# Reading a nanobody interface on a UPF0235 protein

The target is the UPF0235 protein GON01_06030 from Sphingomonas. The site spans its N-terminal loop, neighbouring strands and a helix near the C-terminus.

Target sequence: MPAEPWSENADGLTLTVRVTPKASRTAIAGIVPLPDGRTALSIRLAAPPVEGAANAELAACLSKTLGIPKSAITLASGQTARVKTLRISGAFEALADQLRTTLER

Starting nanobody (VHH): QVQLVESGGGLVQAGGSLRLSCAASGSINSIAAMGWYRQAPGKQRELVAAITSERYIEYADSVKGRFTISRDNAKNTVYLQMNSLKPGDTAVYYCNLLLYRRGTLPDYWGQGTQVTVSS

Here is the predicted structure of the unmutated complex.
Amino acid sequence: MPAEPWSENADGLTLTVRVTPKASRTAIAGIVPLPDGRTALSIRLAAPPVEGAANAELAACLSKTLGIPKSAITLASGQTARVKTLRISGAFEALADQLRTTLER
Amino acid sequence: QVQLVESGGGLVQAGGSLRLSCAASGSINSIAAMGWYRQAPGKQRELVAAITSERYIEYADSVKGRFTISRDNAKNTVYLQMNSLKPGDTAVYYCNLLLYRRGTLPDYWGQGTQVTVSS
């Protein structure tokens, strides 16, 4: 059974995302399994597939969803890849609960 | 327990079409995603198409414009319409069902169905 695409770290939450650029609107599109056995939060981005634009739109989407400043969101890996790892500063339980609530809508 | 039964694979000439079906049965609630993955010999399993609980659809870049995923919620069935098939689409295709229960993600896989595209 795969784990959720987020886990606790020392400063908050590590999140795995799979991004799809060039979407008509930005939206969290659910959870998808990855070939390596992990899961990812699938996120459509209304941005061109240019590294800076897609990463900025991703941070904006998560800032709005979690109710946190963009400065709390750091790209840990996958700068040019569709699968990215983010670090999100904050209280893990609150961040995780907000992500779960978002997926239950 | 959940069971997935795939059908619709086979041998087809390049440029042809196939339609895959996957019927899910058993204790199915809170679907996070349903999708199709494929694995060619000696390669890693890769995403082909997925449809999420919010009805957003994702495709691998290599199949965009040629493949269409759809879902019949009343039958818990997902379909993959594969048009303009190429020899590079040859693989075993697996249906995947990902459920979401708060804090856990039970996943289920079909047995696989072979798709072979001849030139």

Nothing here was tested at the bench: the structures and all changes in binding are computed. Numbering runs sequentially along each chain, without an antibody numbering scheme. Every mutation is made in the binder, on the best design so far, and judged against that design.

## The three CDR loops

Step 1. CDR3 Asn96 grazes target Pro33. Does p.Asn96Asp damage binding?

Prediction: It does; binding suffers badly. No reliable pose emerges. A negative charge may be poorly tolerated beside the nonpolar proline.

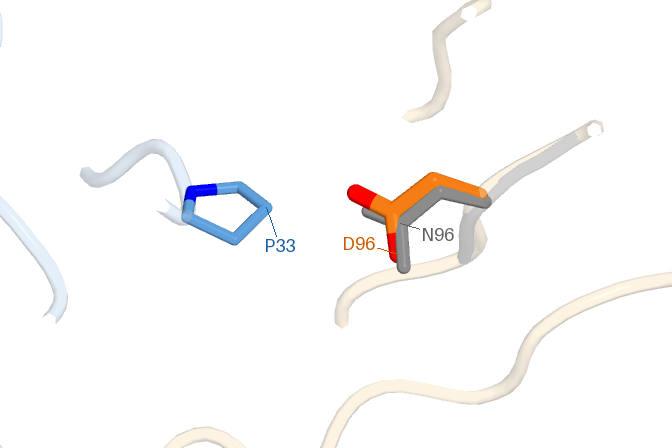
Binder p.Asn96Asp overlaid near target Pro33, with the old side chain gray, the new one orange and target residues blue. These views use one predicted model apiece and draw its polar contacts as dashes; only those that persist from model to model count as bonds in the text.

Step 2. CDR2 Ser53 lightly brushes target Leu103. Does p.Ser53Ile help or hurt?

Prediction: It helps, and is carried forward. Ile53 has no lasting target contact, so the benefit is probably indirect. Binder Ala33, Leu47 and Thr52 gain contacts with target Pro33, Pro35 and Val32, respectively, while binder Tyr56 leaves target Ala29 and Arg44.

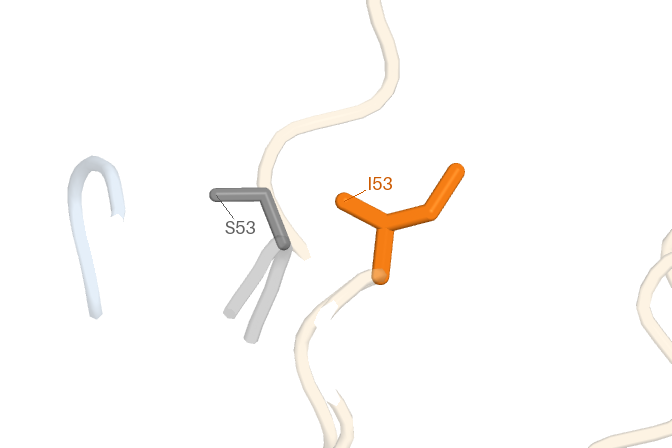
Binder p.Ser53Ile, with no target residue near enough to draw.

Step 3. CDR3 Gly103 just reaches target Glu4 and Arg100. With p.Gly103Ala, does the binder hold on any differently?

Prediction: Yes, it holds far less well, with no dependable pose. The loop may need a backbone shape that glycine adopts easily, or may lack room for a methyl group.

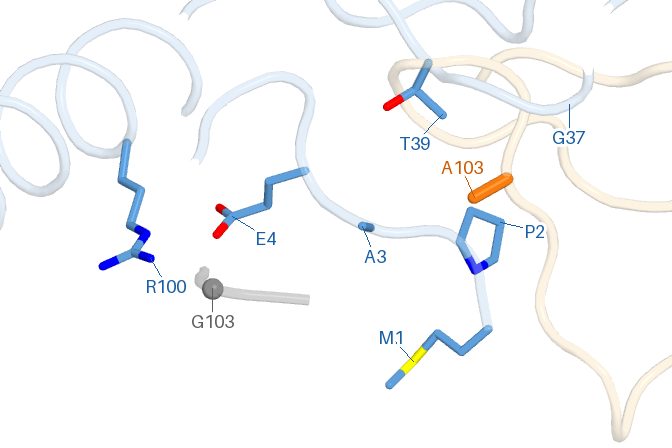
Binder p.Gly103Ala overlaid near target Met1 to Glu4 and Arg100.

Step 4. CDR1 Ala33 rests against target Pro33. Is the binder worse after p.Ala33Ile?

Prediction: Yes, it binds much worse. Isoleucine touches target Ile31 and Val32 as well as Pro33, but binder Thr52 loses target Val32, and binder Glu54 loses target Ala29 and Arg44. The added bulk may push CDR2 out of place.

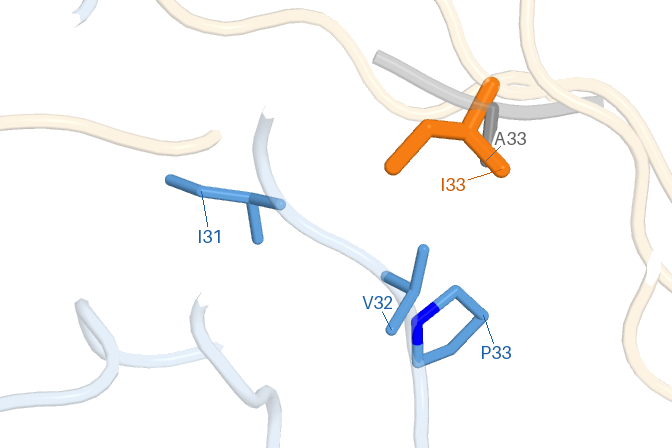
Binder p.Ala33Ile beside target Ile31, Val32 and Pro33.

## The N-terminal loop, strands and helix

Step 5. CDR3 Asp107 lies against target Pro2. Does p.Asp107Trp leave the target more firmly bound?

Prediction: No, about as firmly, so Asp107 stays. Tryptophan also meets Pro2, and binder Leu105 picks up target Glu4. The large ring apparently finds little extra surface to use.

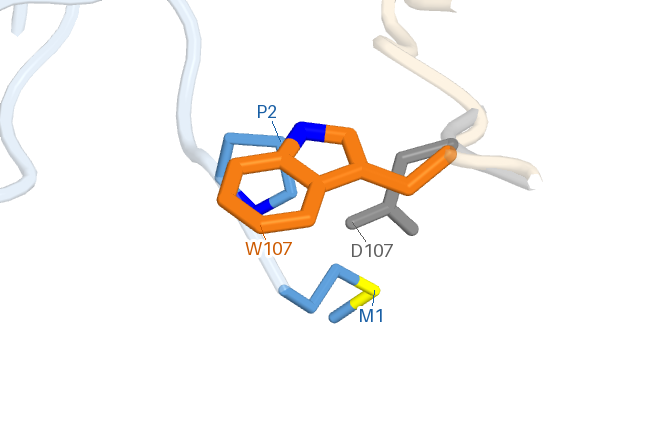
Binder p.Asp107Trp beside target Met1 and Pro2.

Step 6. CDR2 Glu54 touches target Ala29 and makes a backbone hydrogen bond with target Arg44. Does p.Glu54Phe push affinity up or down?

Prediction: Down. The pose shifts, and phenylalanine contacts target Ala29, Leu103 and Arg105 without the Arg44 bond. Binder Tyr37 engages target Pro33, but binder Ala33, Leu47 and Ala50 lose their contacts with Pro33 or Pro35. This spot may suit a polar side chain better.

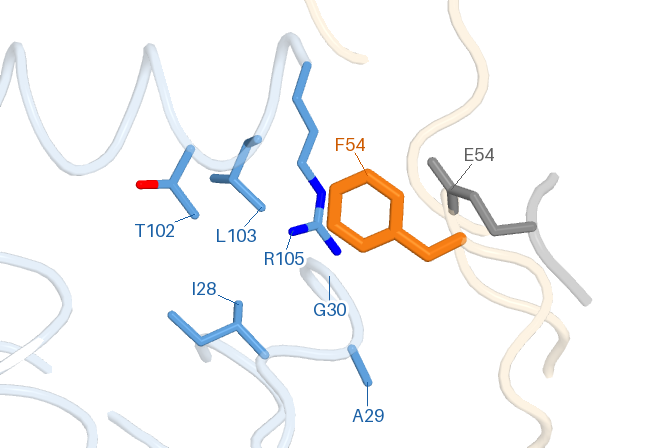
Binder p.Glu54Phe overlaid near target Ala29, Leu103 and Arg105.

Step 7. CDR3 Tyr100 sits against target Ile31 and Leu103. Does p.Tyr100Phe harm binding?

Prediction: It does; binding weakens. The ring keeps both contacts and adds target Glu104, while binder Tyr56 loses target Arg18 and Val32. The hydroxyl, which bonds to target Glu4 in the starting design, may help position the loop, though the contacts leave this unsettled.

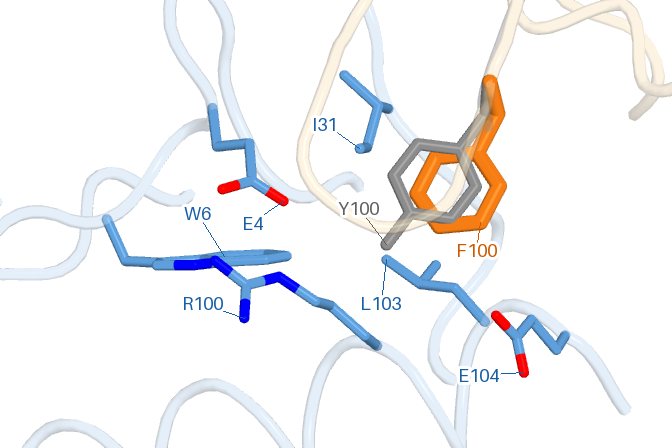
Binder p.Tyr100Phe among target Glu4, Ile31, Leu103 and Glu104.

Step 8. CDR2 Tyr56 hydrogen-bonds to target Arg18 and leans on both it and Val32. Is p.Tyr56Ala a help or a hindrance?

Prediction: A help, and it joins Ile53 in the best design so far. Alanine only skims target Ala29, Ser42 and Arg44. Binder Thr52 regains a hydrogen bond to the target Ala29 backbone, binder Leu47 replaces Ala33 against target Pro33, and binder Leu105 reaches target Glu4. Removing the ring may let CDR2 settle against the strands.

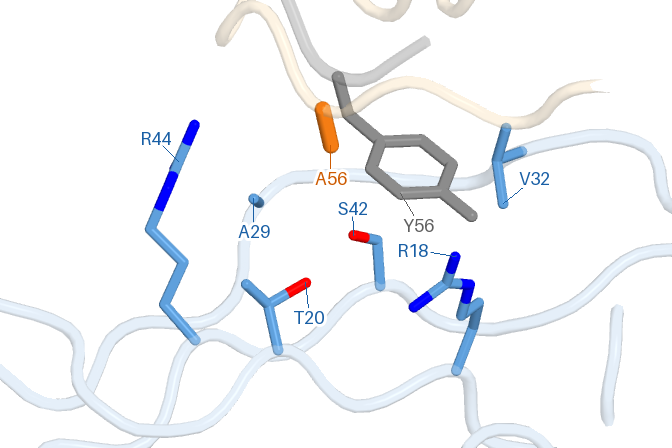
Binder p.Tyr56Ala near target Arg18, Ala29, Val32, Ser42 and Arg44.

Step 9. CDR3 Asp107 still touches target Pro2. Does swapping in p.Asp107Glu change the binder's grip?

Prediction: Not really, and aspartate remains. Glutamate keeps the Pro2 contact, while binder Thr104 and Pro106 leave target Met1. Together with the tryptophan variant, this suggests a tolerant position.

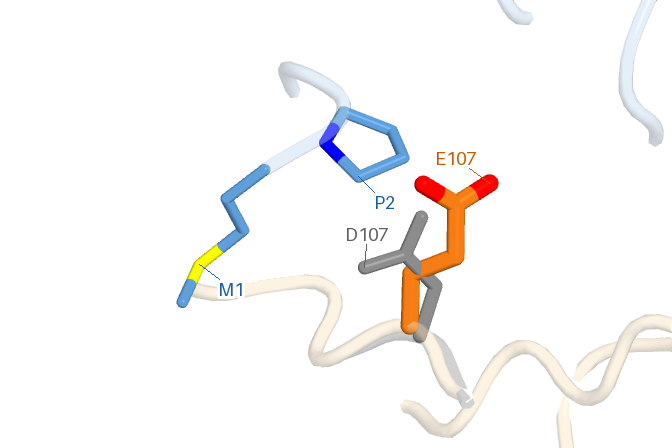
Binder p.Asp107Glu next to target Met1 and Pro2.

Step 10. CDR3 Arg102 forms salt bridges with target Asp97 and Glu104, hydrogen-bonds to Thr101 and the Asp97 backbone, and lies along Arg100 and Glu104. Does p.Arg102Lys make a worse binder?

Prediction: No, it binds about the same, and arginine stays. Lysine has only a glancing contact with Glu104, so the contacts do not explain the tie. Positive charge near these acids may suffice, or the network may contribute less than it appears to.

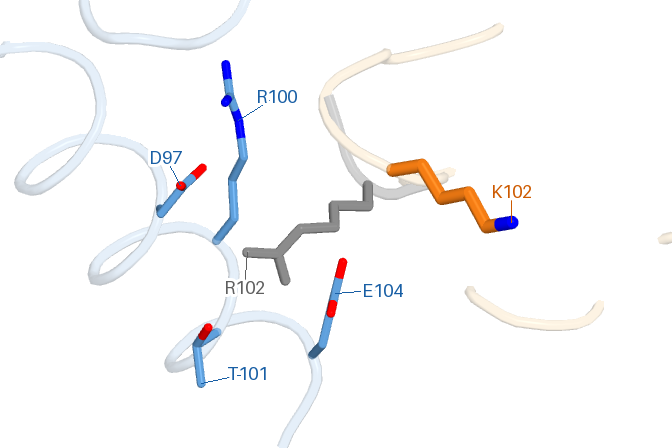
Binder p.Arg102Lys facing target Asp97, Arg100, Thr101 and Glu104.

## The CDR2 flank and the CDR3 contact surface

Step 11. CDR2 Glu58 makes salt bridges with target Arg18 and Arg82 and touches target Pro35. Is the target held more firmly with p.Glu58Asp?

Prediction: No, far less firmly. Aspartate keeps both salt bridges and presses against Arg18, but gives up Pro35, and binder Leu47 loses target Pro33. Glutamate's extra length probably allows charge pairing and nonpolar packing at once.

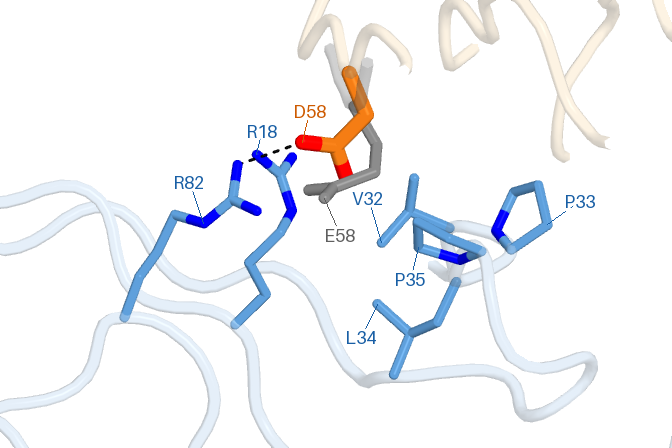
Binder p.Glu58Asp near target Arg18, Pro33, Pro35 and Arg82.

Step 12. CDR3 Leu105 nestles among target Pro2, Ala3, Glu4 and Ile31. Which way does p.Leu105Phe move affinity?

Prediction: Sharply down, leaving no credible pose. Both residues are hydrophobic, so the ring's size or flat shape is the likely problem.

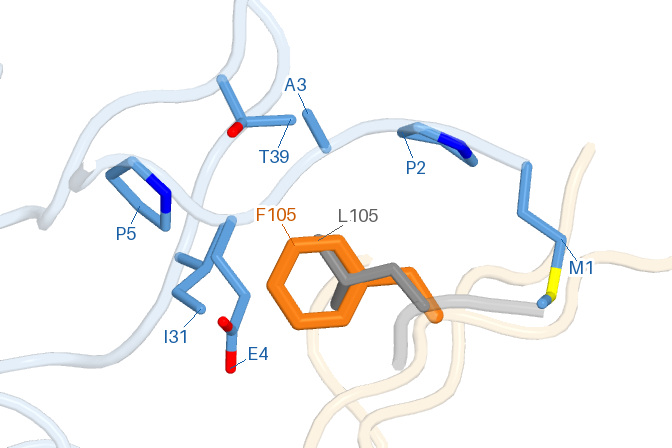
Binder p.Leu105Phe beside target Pro2, Ala3, Glu4 and Ile31.

Step 13. Binder Leu105 has those same target neighbours. Does p.Leu105Lys impair binding?

Prediction: It does, severely, and again the pose is uncertain. Nearby Glu4 apparently cannot compensate for placing a charge against Pro2 and Ile31. Both replacements point to a need for a compact, nonpolar side chain.

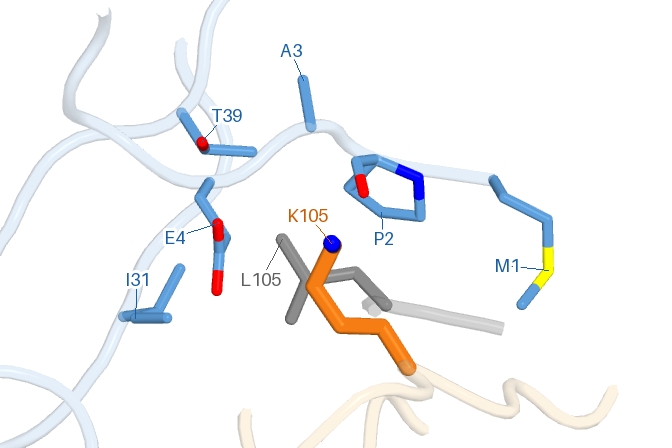
Binder p.Leu105Lys beside target Pro2, Ala3, Glu4 and Ile31.

Step 14. CDR2 Glu54 retains its contact with target Ala29 and its backbone bond with Arg44. Does p.Glu54Ile help or hurt?

Prediction: It hurts. Both interactions survive, but binder Thr52 loses target Val32, binder Tyr100 loses its bond to target Glu4, and binder Arg102 no longer packs against target Glu104. With phenylalanine also weaker, an acidic or polar group may be preferred near Arg44, although Glu54 shows no salt bridge.

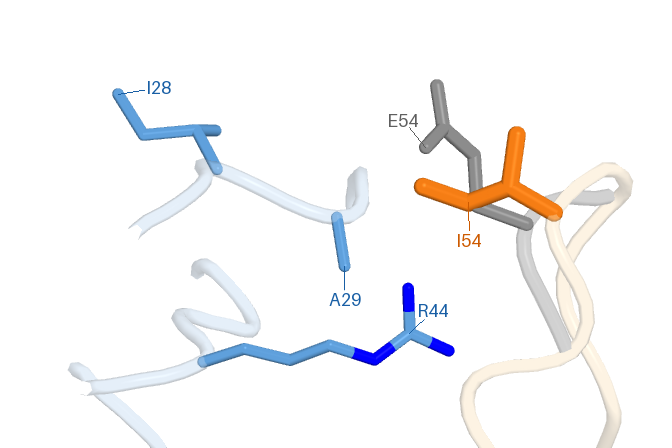
Binder p.Glu54Ile near target Ile28, Ala29 and Arg44.

Step 15. CDR2 Tyr59 makes marginal contact with target Pro35. Does the binder hold on differently with p.Tyr59Leu?

Prediction: Not appreciably, so tyrosine stays. Leucine has no persistent target contact. Binder Leu105 gains target Thr39, and binder Arg102 loses its bond to target Thr101. Position 59 seems peripheral.

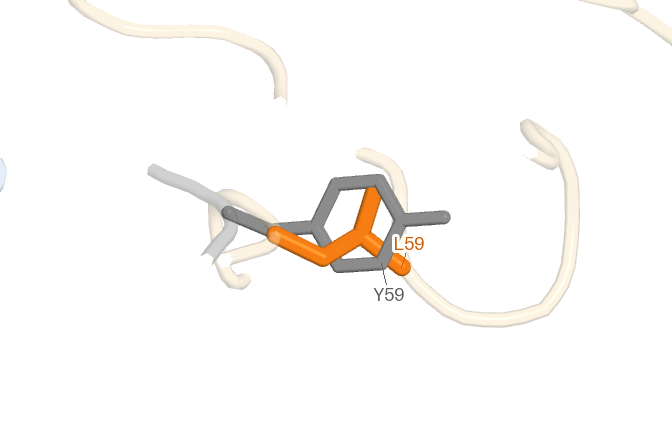
Binder p.Tyr59Leu, with no target residue within drawing range.

Step 16. CDR3 Leu98 touches target Pro2. Is the binder any worse with p.Leu98Ile?

Prediction: No, it binds better, and the mutation is kept. Isoleucine contacts both target Pro2 and Pro33, although binder Tyr100 loses its bond to target Glu4. Branching nearer the backbone may fit better between the prolines.

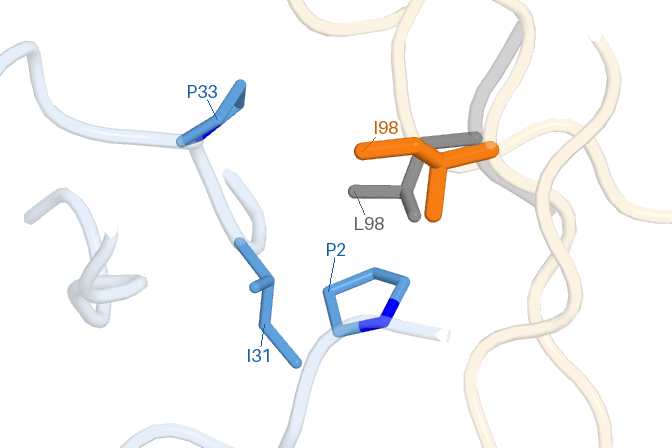
Binder p.Leu98Ile among target Pro2, Ile31 and Pro33.

## The whole interface

The best design overall is p.Ser53Ile/p.Tyr56Ala/p.Leu98Ile. Its interface is modelled with confidence, and it is predicted to bind far better than the starting nanobody.

Final sequence: QVQLVESGGGLVQAGGSLRLSCAASGSINSIAAMGWYRQAPGKQRELVAAITIERAIEYADSVKGRFTISRDNAKNTVYLQMNSLKPGDTAVYYCNLILYRRGTLPDYWGQGTQVTVSS

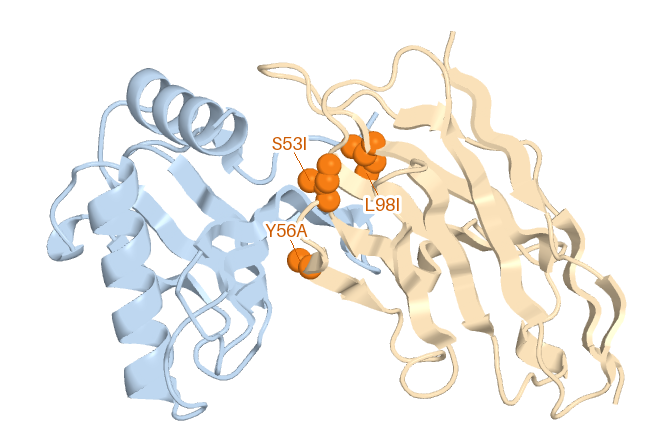
The final complex, with the target pale blue, the binder pale orange and the changed side chains as orange spheres.

The predictions favor closely fitted aliphatic side chains against the target's N-terminal loop and its Ile31 to Pro35 stretch. Binder Ile98 and Leu105 serve here, alongside Leu47 and Ala50, which were not varied. In CDR2, they favor full-length Glu58 facing target Arg18, Glu54 near target Arg44, a small residue at 56 and isoleucine at 53. Toward the helix, they favor Tyr100 against target Leu103 and Gly103 in the loop, with arginine or lysine acceptable at binder position 102.

Binder positions 59 and 107 tolerate the replacements tried. The predictions argue against extra bulk at binder 33 or 103, aspartate at 58 or 96, hydrophobic residues at 54, removing the hydroxyl at 100, and a ring or positive charge at 105. On this target, a side chain's modelled value seems to depend as much on how its neighbours settle as on its own contacts.